The starting design is a 94-residue minibinder that lays one strand and one helix against its target, a Na+-translocating membrane potential-generating system MpsC domain-containing protein from Eubacteriales. All structures and binding outcomes here are computed, not measured.

Target sequence: MKHERLKISKIVEELMNYFFYMGATEFNFNVQETEDHFKIYCQSNYKENSLKKLEKLVKLLNCTKHEELEEYYWTLTGDCDVANELSLVGMMIDEATVRYSEGEDVEIILYRYKINKSK

Starting design: GPPLLDIRFNGDRGILRINELGSPREFEASRRDFLPLAAIALAVLARSRAQRRFAVEGVDFFLRVVDDDDDDERAPRSLDPRFSAAAARVLRRR

Here is the predicted structure of the unmutated complex.
């Protein structure tokens, strides 16, 4: 409820930073807000040699928040702090759909639901 | 209705649009400066209506400063903590 737009801003910022980490040269974001949720759509290209980085992103976005936090810390390379911030993004996302094929752009749809309806 | 936030980056330049309360704002920067611009502009989304005006003015100030800067870096900048601190300073007024 409080700070929801701050969390959305952080999600977009960290994803955009990660796209650059994957060598992106083109990307877009579109964020819609309704009474019930935020929907974040994004699409990006990536460098051919960044497929492992993309696979880490997909894993973090699709994982349950608590179990994957430990795996995230243990599986990260020590080369870039950008990957460490993704655990925070994953904890803020309720649903994620990621589509990609080798040589094609990645497409990501994220939902974060507003919980305050019962109050 | 229009999106709350729309970002398009096409290799050399990025455009960021914020549309809250029917008052769209558009910001544009080169590849080098787009991450810092986006960080400041995204802070606009995080603030109340009153504080948002100060954040938008901060983005406008940032754009004027980078236009005067003749630093020829071709790679995108990572988020500069000094820009984040500047945005926070603009937004801490309540």

The binder's first strand pairs with a target strand, with Leu4 and Leu5 making backbone hydrogen bonds to target Val31, Ile7 to target Phe29, and Phe9 to target Phe27. The binder's first helix rests against a target helix running from about Arg5 to Phe20. Each trial mutates the parent sequence, the best binder found so far.

The first trial changes aspartate 6, isoleucine 7 and phenylalanine 9 to leucine, and leucine 35 to tryptophan. Predicted binding under these mutations is severely impaired. No reliable pose emerges. In the parent, Phe9 packs against target Phe20, Thr25 and Phe27, which a smaller leucine may cover less well, though the four mutations cannot be separated.

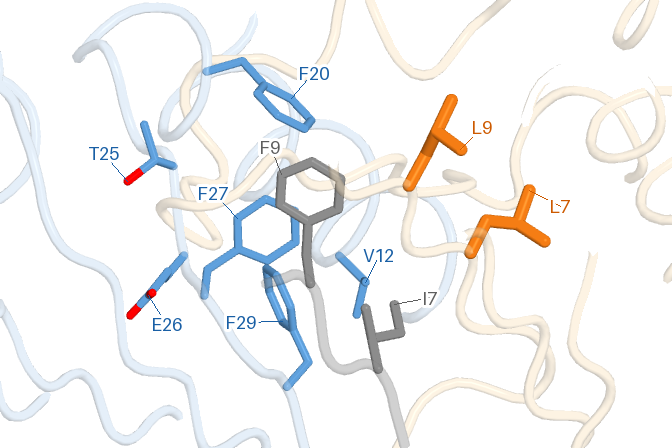
Phenylalanine 9 and isoleucine 7 to leucine, overlaid on the parent's pose near target Phe20, Phe27 and Phe29, with old side chains gray, new ones orange and target residues blue. In every panel, a dashed line is a polar contact in that particular model; the text counts only contacts that most of the models share.

Should the binder carry aspartate 6 to glutamate, asparagine 10 to aspartate, leucine 35 to arginine and leucine 45 to phenylalanine, its predicted affinity will rise. On the helix, Arg35 gives up leucine's contact with target Met16 but still packs against target Phe20 and adds a hydrogen bond to target Asn17. Its long stem and polar tip suit that mixed surface. Where Leu45 only grazed target Arg5, the broader Phe45 covers target Arg5, Ile8 and Ser9. Residues 6 and 10 stay peripheral, so the helix probably supplies the gain. This variant becomes the parent sequence.

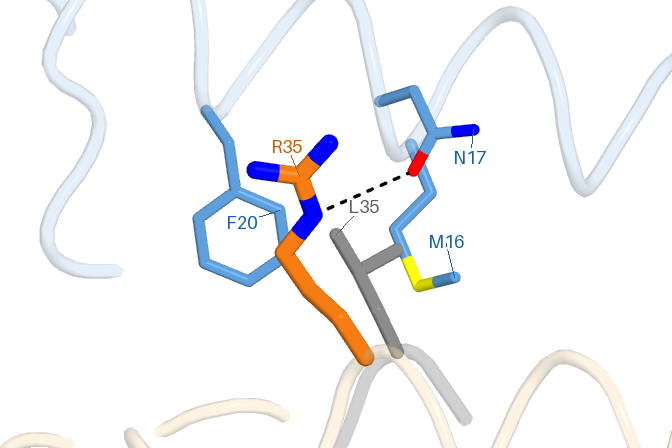
Leucine 35 to arginine, with target Met16, Asn17 and Phe20.

Introduced together, arginine 8 to glutamate, phenylalanine 9 to tyrosine and proline 36 to serine are a major setback for predicted binding. The complex cannot be modelled with confidence. Of the original residues, only Phe9 packs substantially against the target, but the other mutations reverse a strand charge and alter the helix, so the cause remains open.

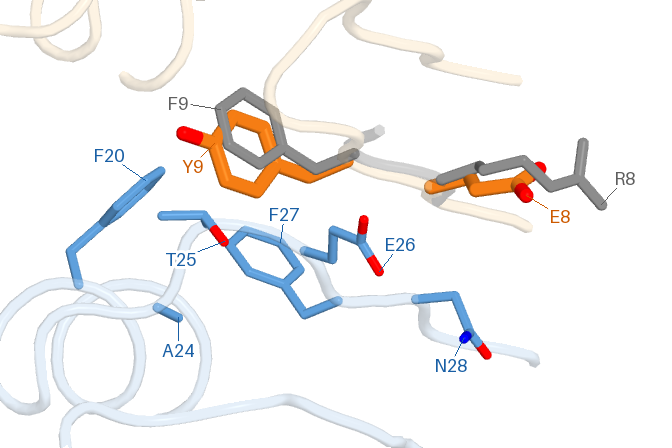
Phenylalanine 9 to tyrosine and arginine 8 to glutamate, near target Phe20, Phe27 and Asn28.

The next trial takes phenylalanine 9 and arginine 35 to methionine, phenylalanine 45 to aspartate and serine 48 to glutamine. Put simply, the binder is predicted to stick far less tightly. It has no dependable pose, plausibly because two packing rings and the hydrogen bond to target Asn17 are removed at once.

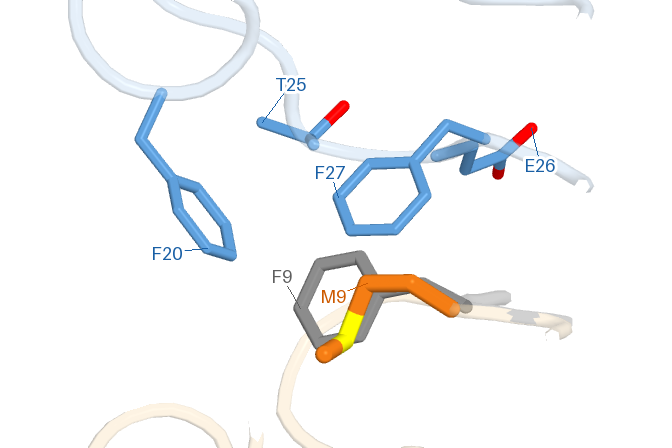
Phenylalanine 9 to methionine, with target Phe20, Thr25 and Phe27.

If glutamate 6 to serine, arginine 31 to leucine and glutamate 57 to aspartate are made, the binder is expected to bind worse. Residue 6 merely brushes the target strand before and after, and the other two make no lasting contact. The contacts do not explain this loss.

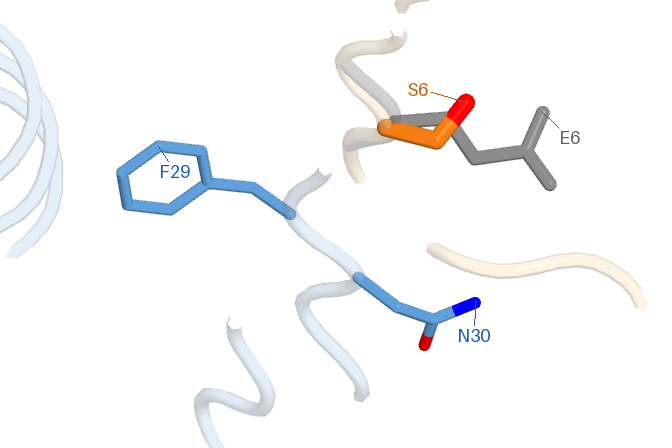
Glutamate 6 to serine, beside target Phe29 and Asn30.

Under arginine 8 to lysine, alanine 39 to glycine, leucine 42 to glutamate and alanine 46 to leucine, computed binding is greatly impaired. The parent's Leu42 packs against target Val12 and Glu13. Glu42 keeps neither packing contact and brings a negative charge close to that same glutamate, a likely source of repulsion. Residue 46 still touches target Leu6, but Arg35 loses target Phe20 and Phe45 loses target Ile8.

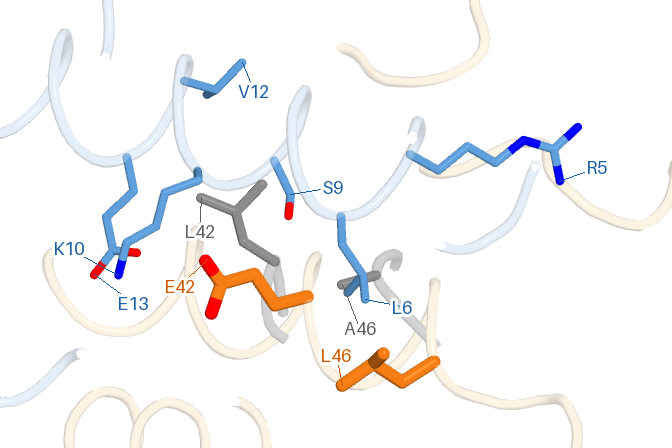
Leucine 42 to glutamate and alanine 46 to leucine, with target Leu6, Ser9, Val12 and Glu13.

Should the binder take on leucine 5 to tyrosine, glutamate 6 to isoleucine, and both arginine 8 and leucine 42 to phenylalanine, its modelled affinity will fall sharply. Its placement becomes uncertain. Leu5 and Leu42 both pack against target Val12, and two rings may overcrowd that space.

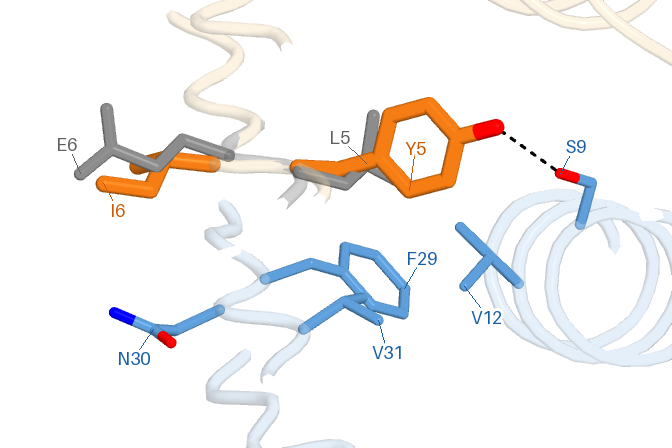
Leucine 5 to tyrosine and glutamate 6 to isoleucine, near target Val12, Phe29 and Val31.

Introduced into the parent, proline 3 to alanine, glutamate 6 to aspartate, arginine 31 to leucine and phenylalanine 45 to leucine are a large setback for predicted binding. No clear pose is found. Pro3 had packed against target Asn30, and leucine at 45 barely reached the target in the starting design, so lost packing may contribute.

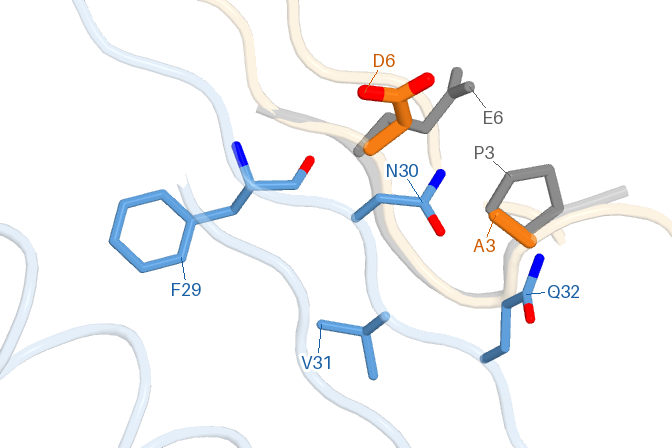
Proline 3 to alanine and glutamate 6 to aspartate, along target Phe29 to Gln32.

Leucine 4 to glutamate, arginine 35 to tyrosine and alanine 43 to valine together make the binder stick much less tightly in the prediction. The model cannot settle on an arrangement. Leu4 lies against target Phe38, a nonpolar neighbor that would offer a charged side chain little in return for shedding water.

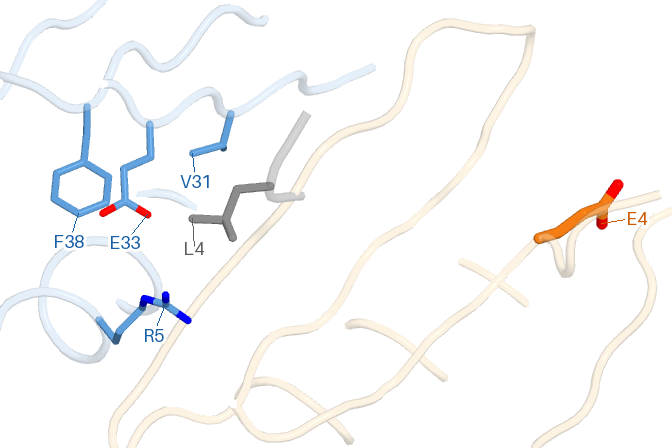
Leucine 4 to glutamate, overlaid on the parent's pose near target Val31, Glu33 and Phe38.

If leucine 4 to lysine, aspartate 10 to asparagine, glutamate 20 to methionine and phenylalanine 34 to histidine are made, the binder is expected to bind far worse. Again the pose is unresolved. Position 4 receives the opposite charge this time, while methionine cannot make the salt bridge from the binder's Glu20 to target Arg5. Either could matter.

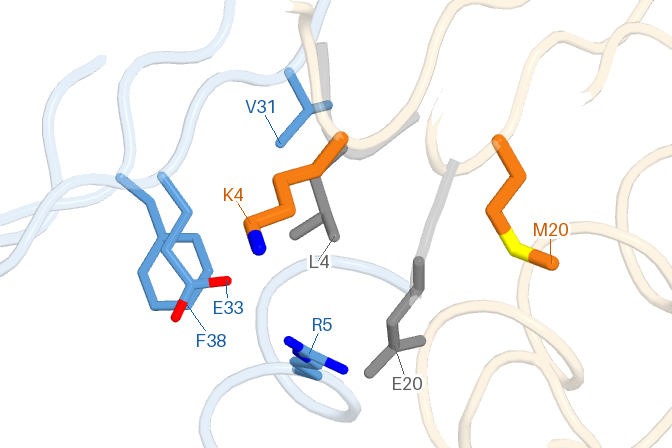
Leucine 4 to lysine and glutamate 20 to methionine, with target Arg5, Val31 and Phe38.

With leucine 4 to aspartate, isoleucine 7 to glutamine, glutamate 20 to tryptophan and leucine 42 to asparagine, predicted binding is badly impaired. No trustworthy complex results. Three nonpolar side chains that packed against target Phe38, Phe29 and Val12 turn polar, probably eroding the hydrophobic center of the interface.

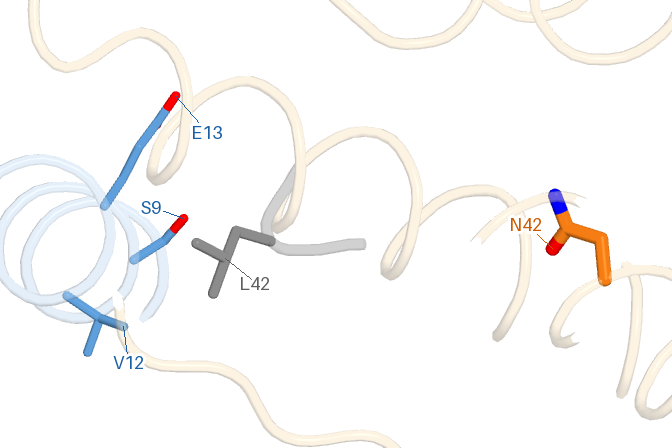
Leucine 42 to asparagine, overlaid on the parent's pose beside target Ser9, Val12 and Glu13.

Should the binder carry arginine 8 to tryptophan, glutamate 20 to asparagine, phenylalanine 34 to leucine and leucine 42 to isoleucine, its computed affinity will drop steeply. It cannot be placed reliably. Isoleucine keeps position 42 nonpolar but branches closer to the backbone, which helices accommodate less readily. The charge pairing with target Arg5 is also removed, so neither change can be singled out.

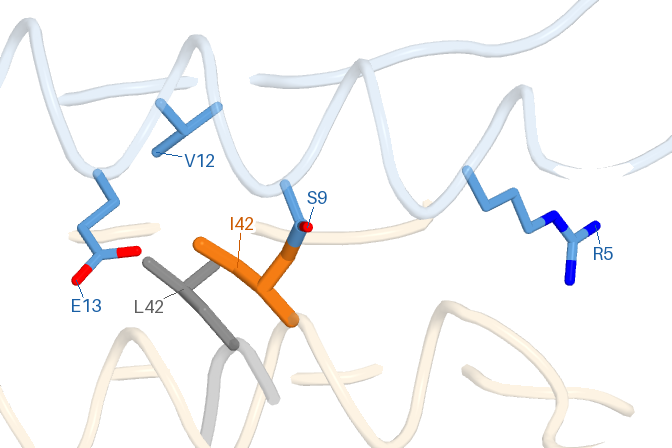
Leucine 42 to isoleucine, with target Ser9, Val12 and Glu13.

Introduced as a set, glutamate 6 to isoleucine, arginine 31 to leucine and alanine 43 to proline are a serious setback for modelled binding. No firm pose appears, although the original residues hardly touch the target. Proline lacks a backbone amide hydrogen and may distort the helix beside Leu42.

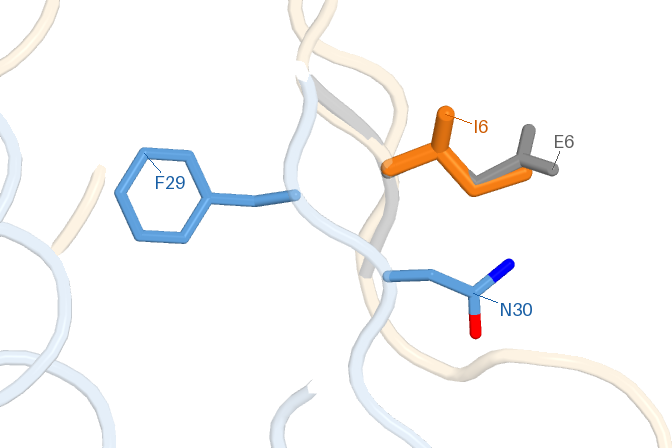
Glutamate 6 to isoleucine, next to target Phe29 and Asn30.

Arginine 8 to lysine, arginine 35 to asparagine and alanine 43 to serine make the binder stick less tightly, as predicted by the model. Asn35 still packs against target Phe20 but makes no hydrogen bond to target Asn17, suggesting that arginine's reach matters. Residue 43 loses its light touch on target Ser9, and Leu42 trades a backbone hydrogen bond to that serine for packing.

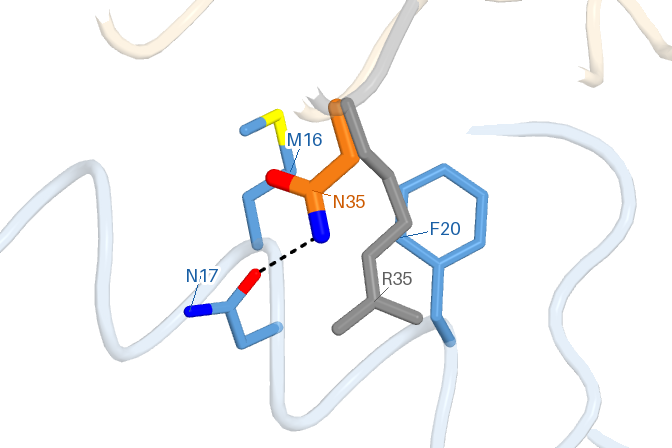
Arginine 35 to asparagine, with target Met16, Asn17 and Phe20.

If leucine 4 to phenylalanine, leucine 5 to glutamate, glycine 11 to arginine and alanine 38 to glycine are made, the binder is predicted to bind much worse. The pose is left undetermined. Likely costs include a charge where Leu5 met target Val12 and Val31, and the loss of the Ala38 methyl group from target Met16.

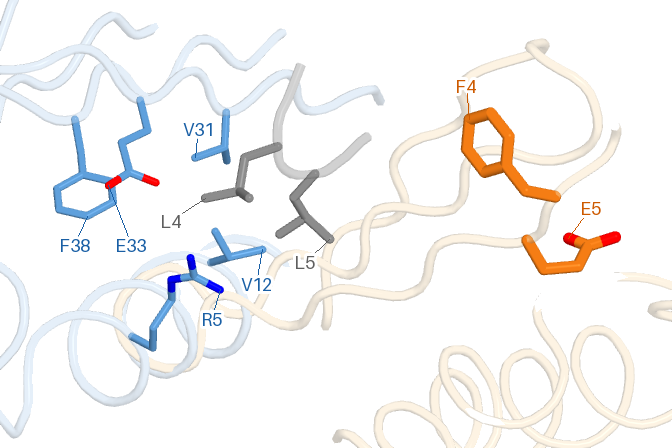
Leucine 4 to phenylalanine and leucine 5 to glutamate, overlaid on the parent's pose near target Val12, Val31 and Phe38.

Under phenylalanine 9 to tyrosine, leucine 16 to valine and glutamate 57 to aspartate, predicted binding is improved. Tyr9 keeps the packing against target Phe20, Thr25 and Phe27 and the backbone hydrogen bond, so its earlier poor showing probably depended on the accompanying mutations. Residues 16 and 57 make no steady target contact, and the gains appear elsewhere. Phe34 packs against target Phe27 as Ile7 leaves it, Phe45 makes a backbone hydrogen bond to target Arg5, and Arg52 forms a salt bridge with target Glu13. The binder may have settled slightly differently, though no single mutation can be credited. This variant becomes the parent sequence.

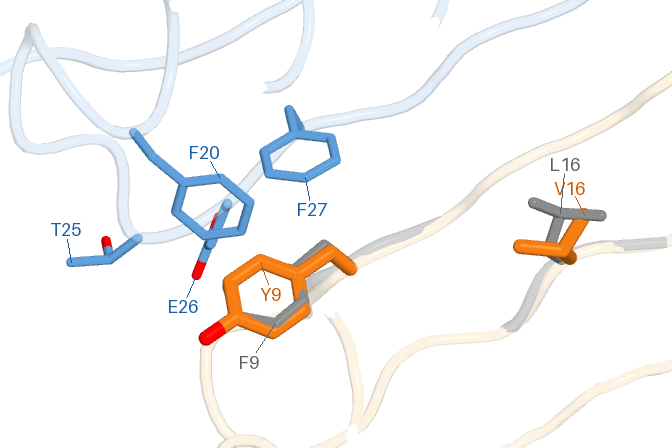
Phenylalanine 9 to tyrosine and leucine 16 to valine, with target Phe20, Thr25 and Phe27.

Should the binder carry isoleucine 7, leucine 42 and phenylalanine 45 to tyrosine, its expected affinity will fall a long way. No convincing pose remains. Bulky rings may not fit where Ile7 meets target Phe29 and Leu42 meets target Val12.

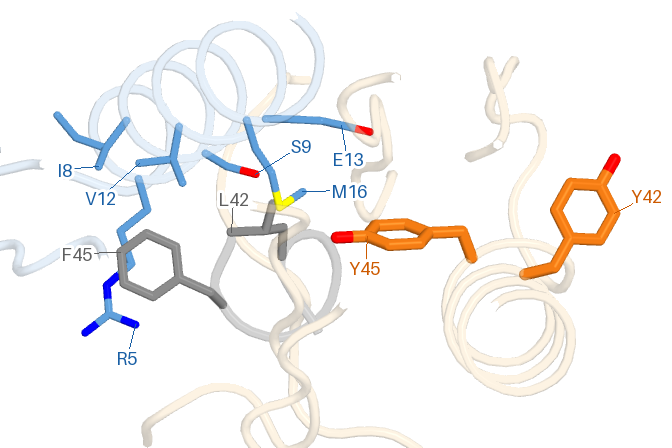
Leucine 42 and phenylalanine 45 to tyrosine, overlaid on the parent's pose along target Arg5 to Met16.

The best design is therefore the last parent sequence, carrying Glu6, Tyr9, Asp10, Val16, Arg35, Phe45 and Asp57. It has a confidently modelled interface and is predicted to bind far better than the starting design.

Final design: GPPLLEIRYDGDRGIVRINELGSPREFEASRRDFRPLAAIALAVFARSRAQRRFAVDGVDFFLRVVDDDDDDERAPRSLDPRFSAAAARVLRRR

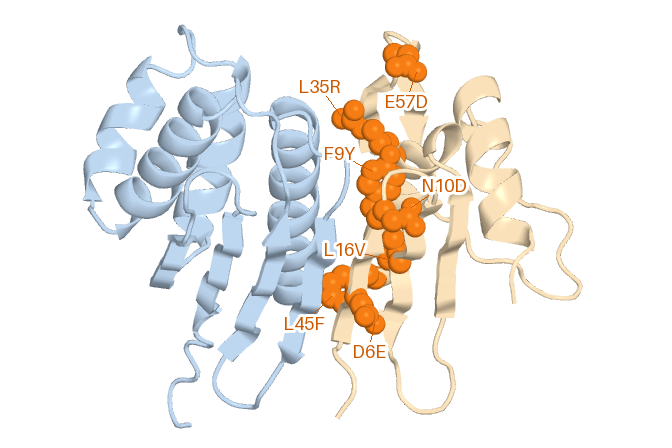
The final complex, with the target pale blue, the binder pale orange and side chains that differ from the start as orange spheres.

For this target, the predictions favor a binder strand paired with target Phe27, Phe29 and Val31, carrying aliphatic side chains at 4, 5 and 7 and an aromatic ring at 9. On the binder's helix, they favor arginine at 35 for target Asn17 and Phe20, alanine at 38 against target Met16, leucine at 42 against target Val12, and phenylalanine at 45 across target Arg5, Ile8 and Ser9. The binder's Glu20 and Arg52 complement target Arg5 and Glu13. The predictions disfavor charge at 4, 5 or 42, extra bulk around target Val12, and new glycines or prolines in the helix, though each of these was tested only alongside other mutations.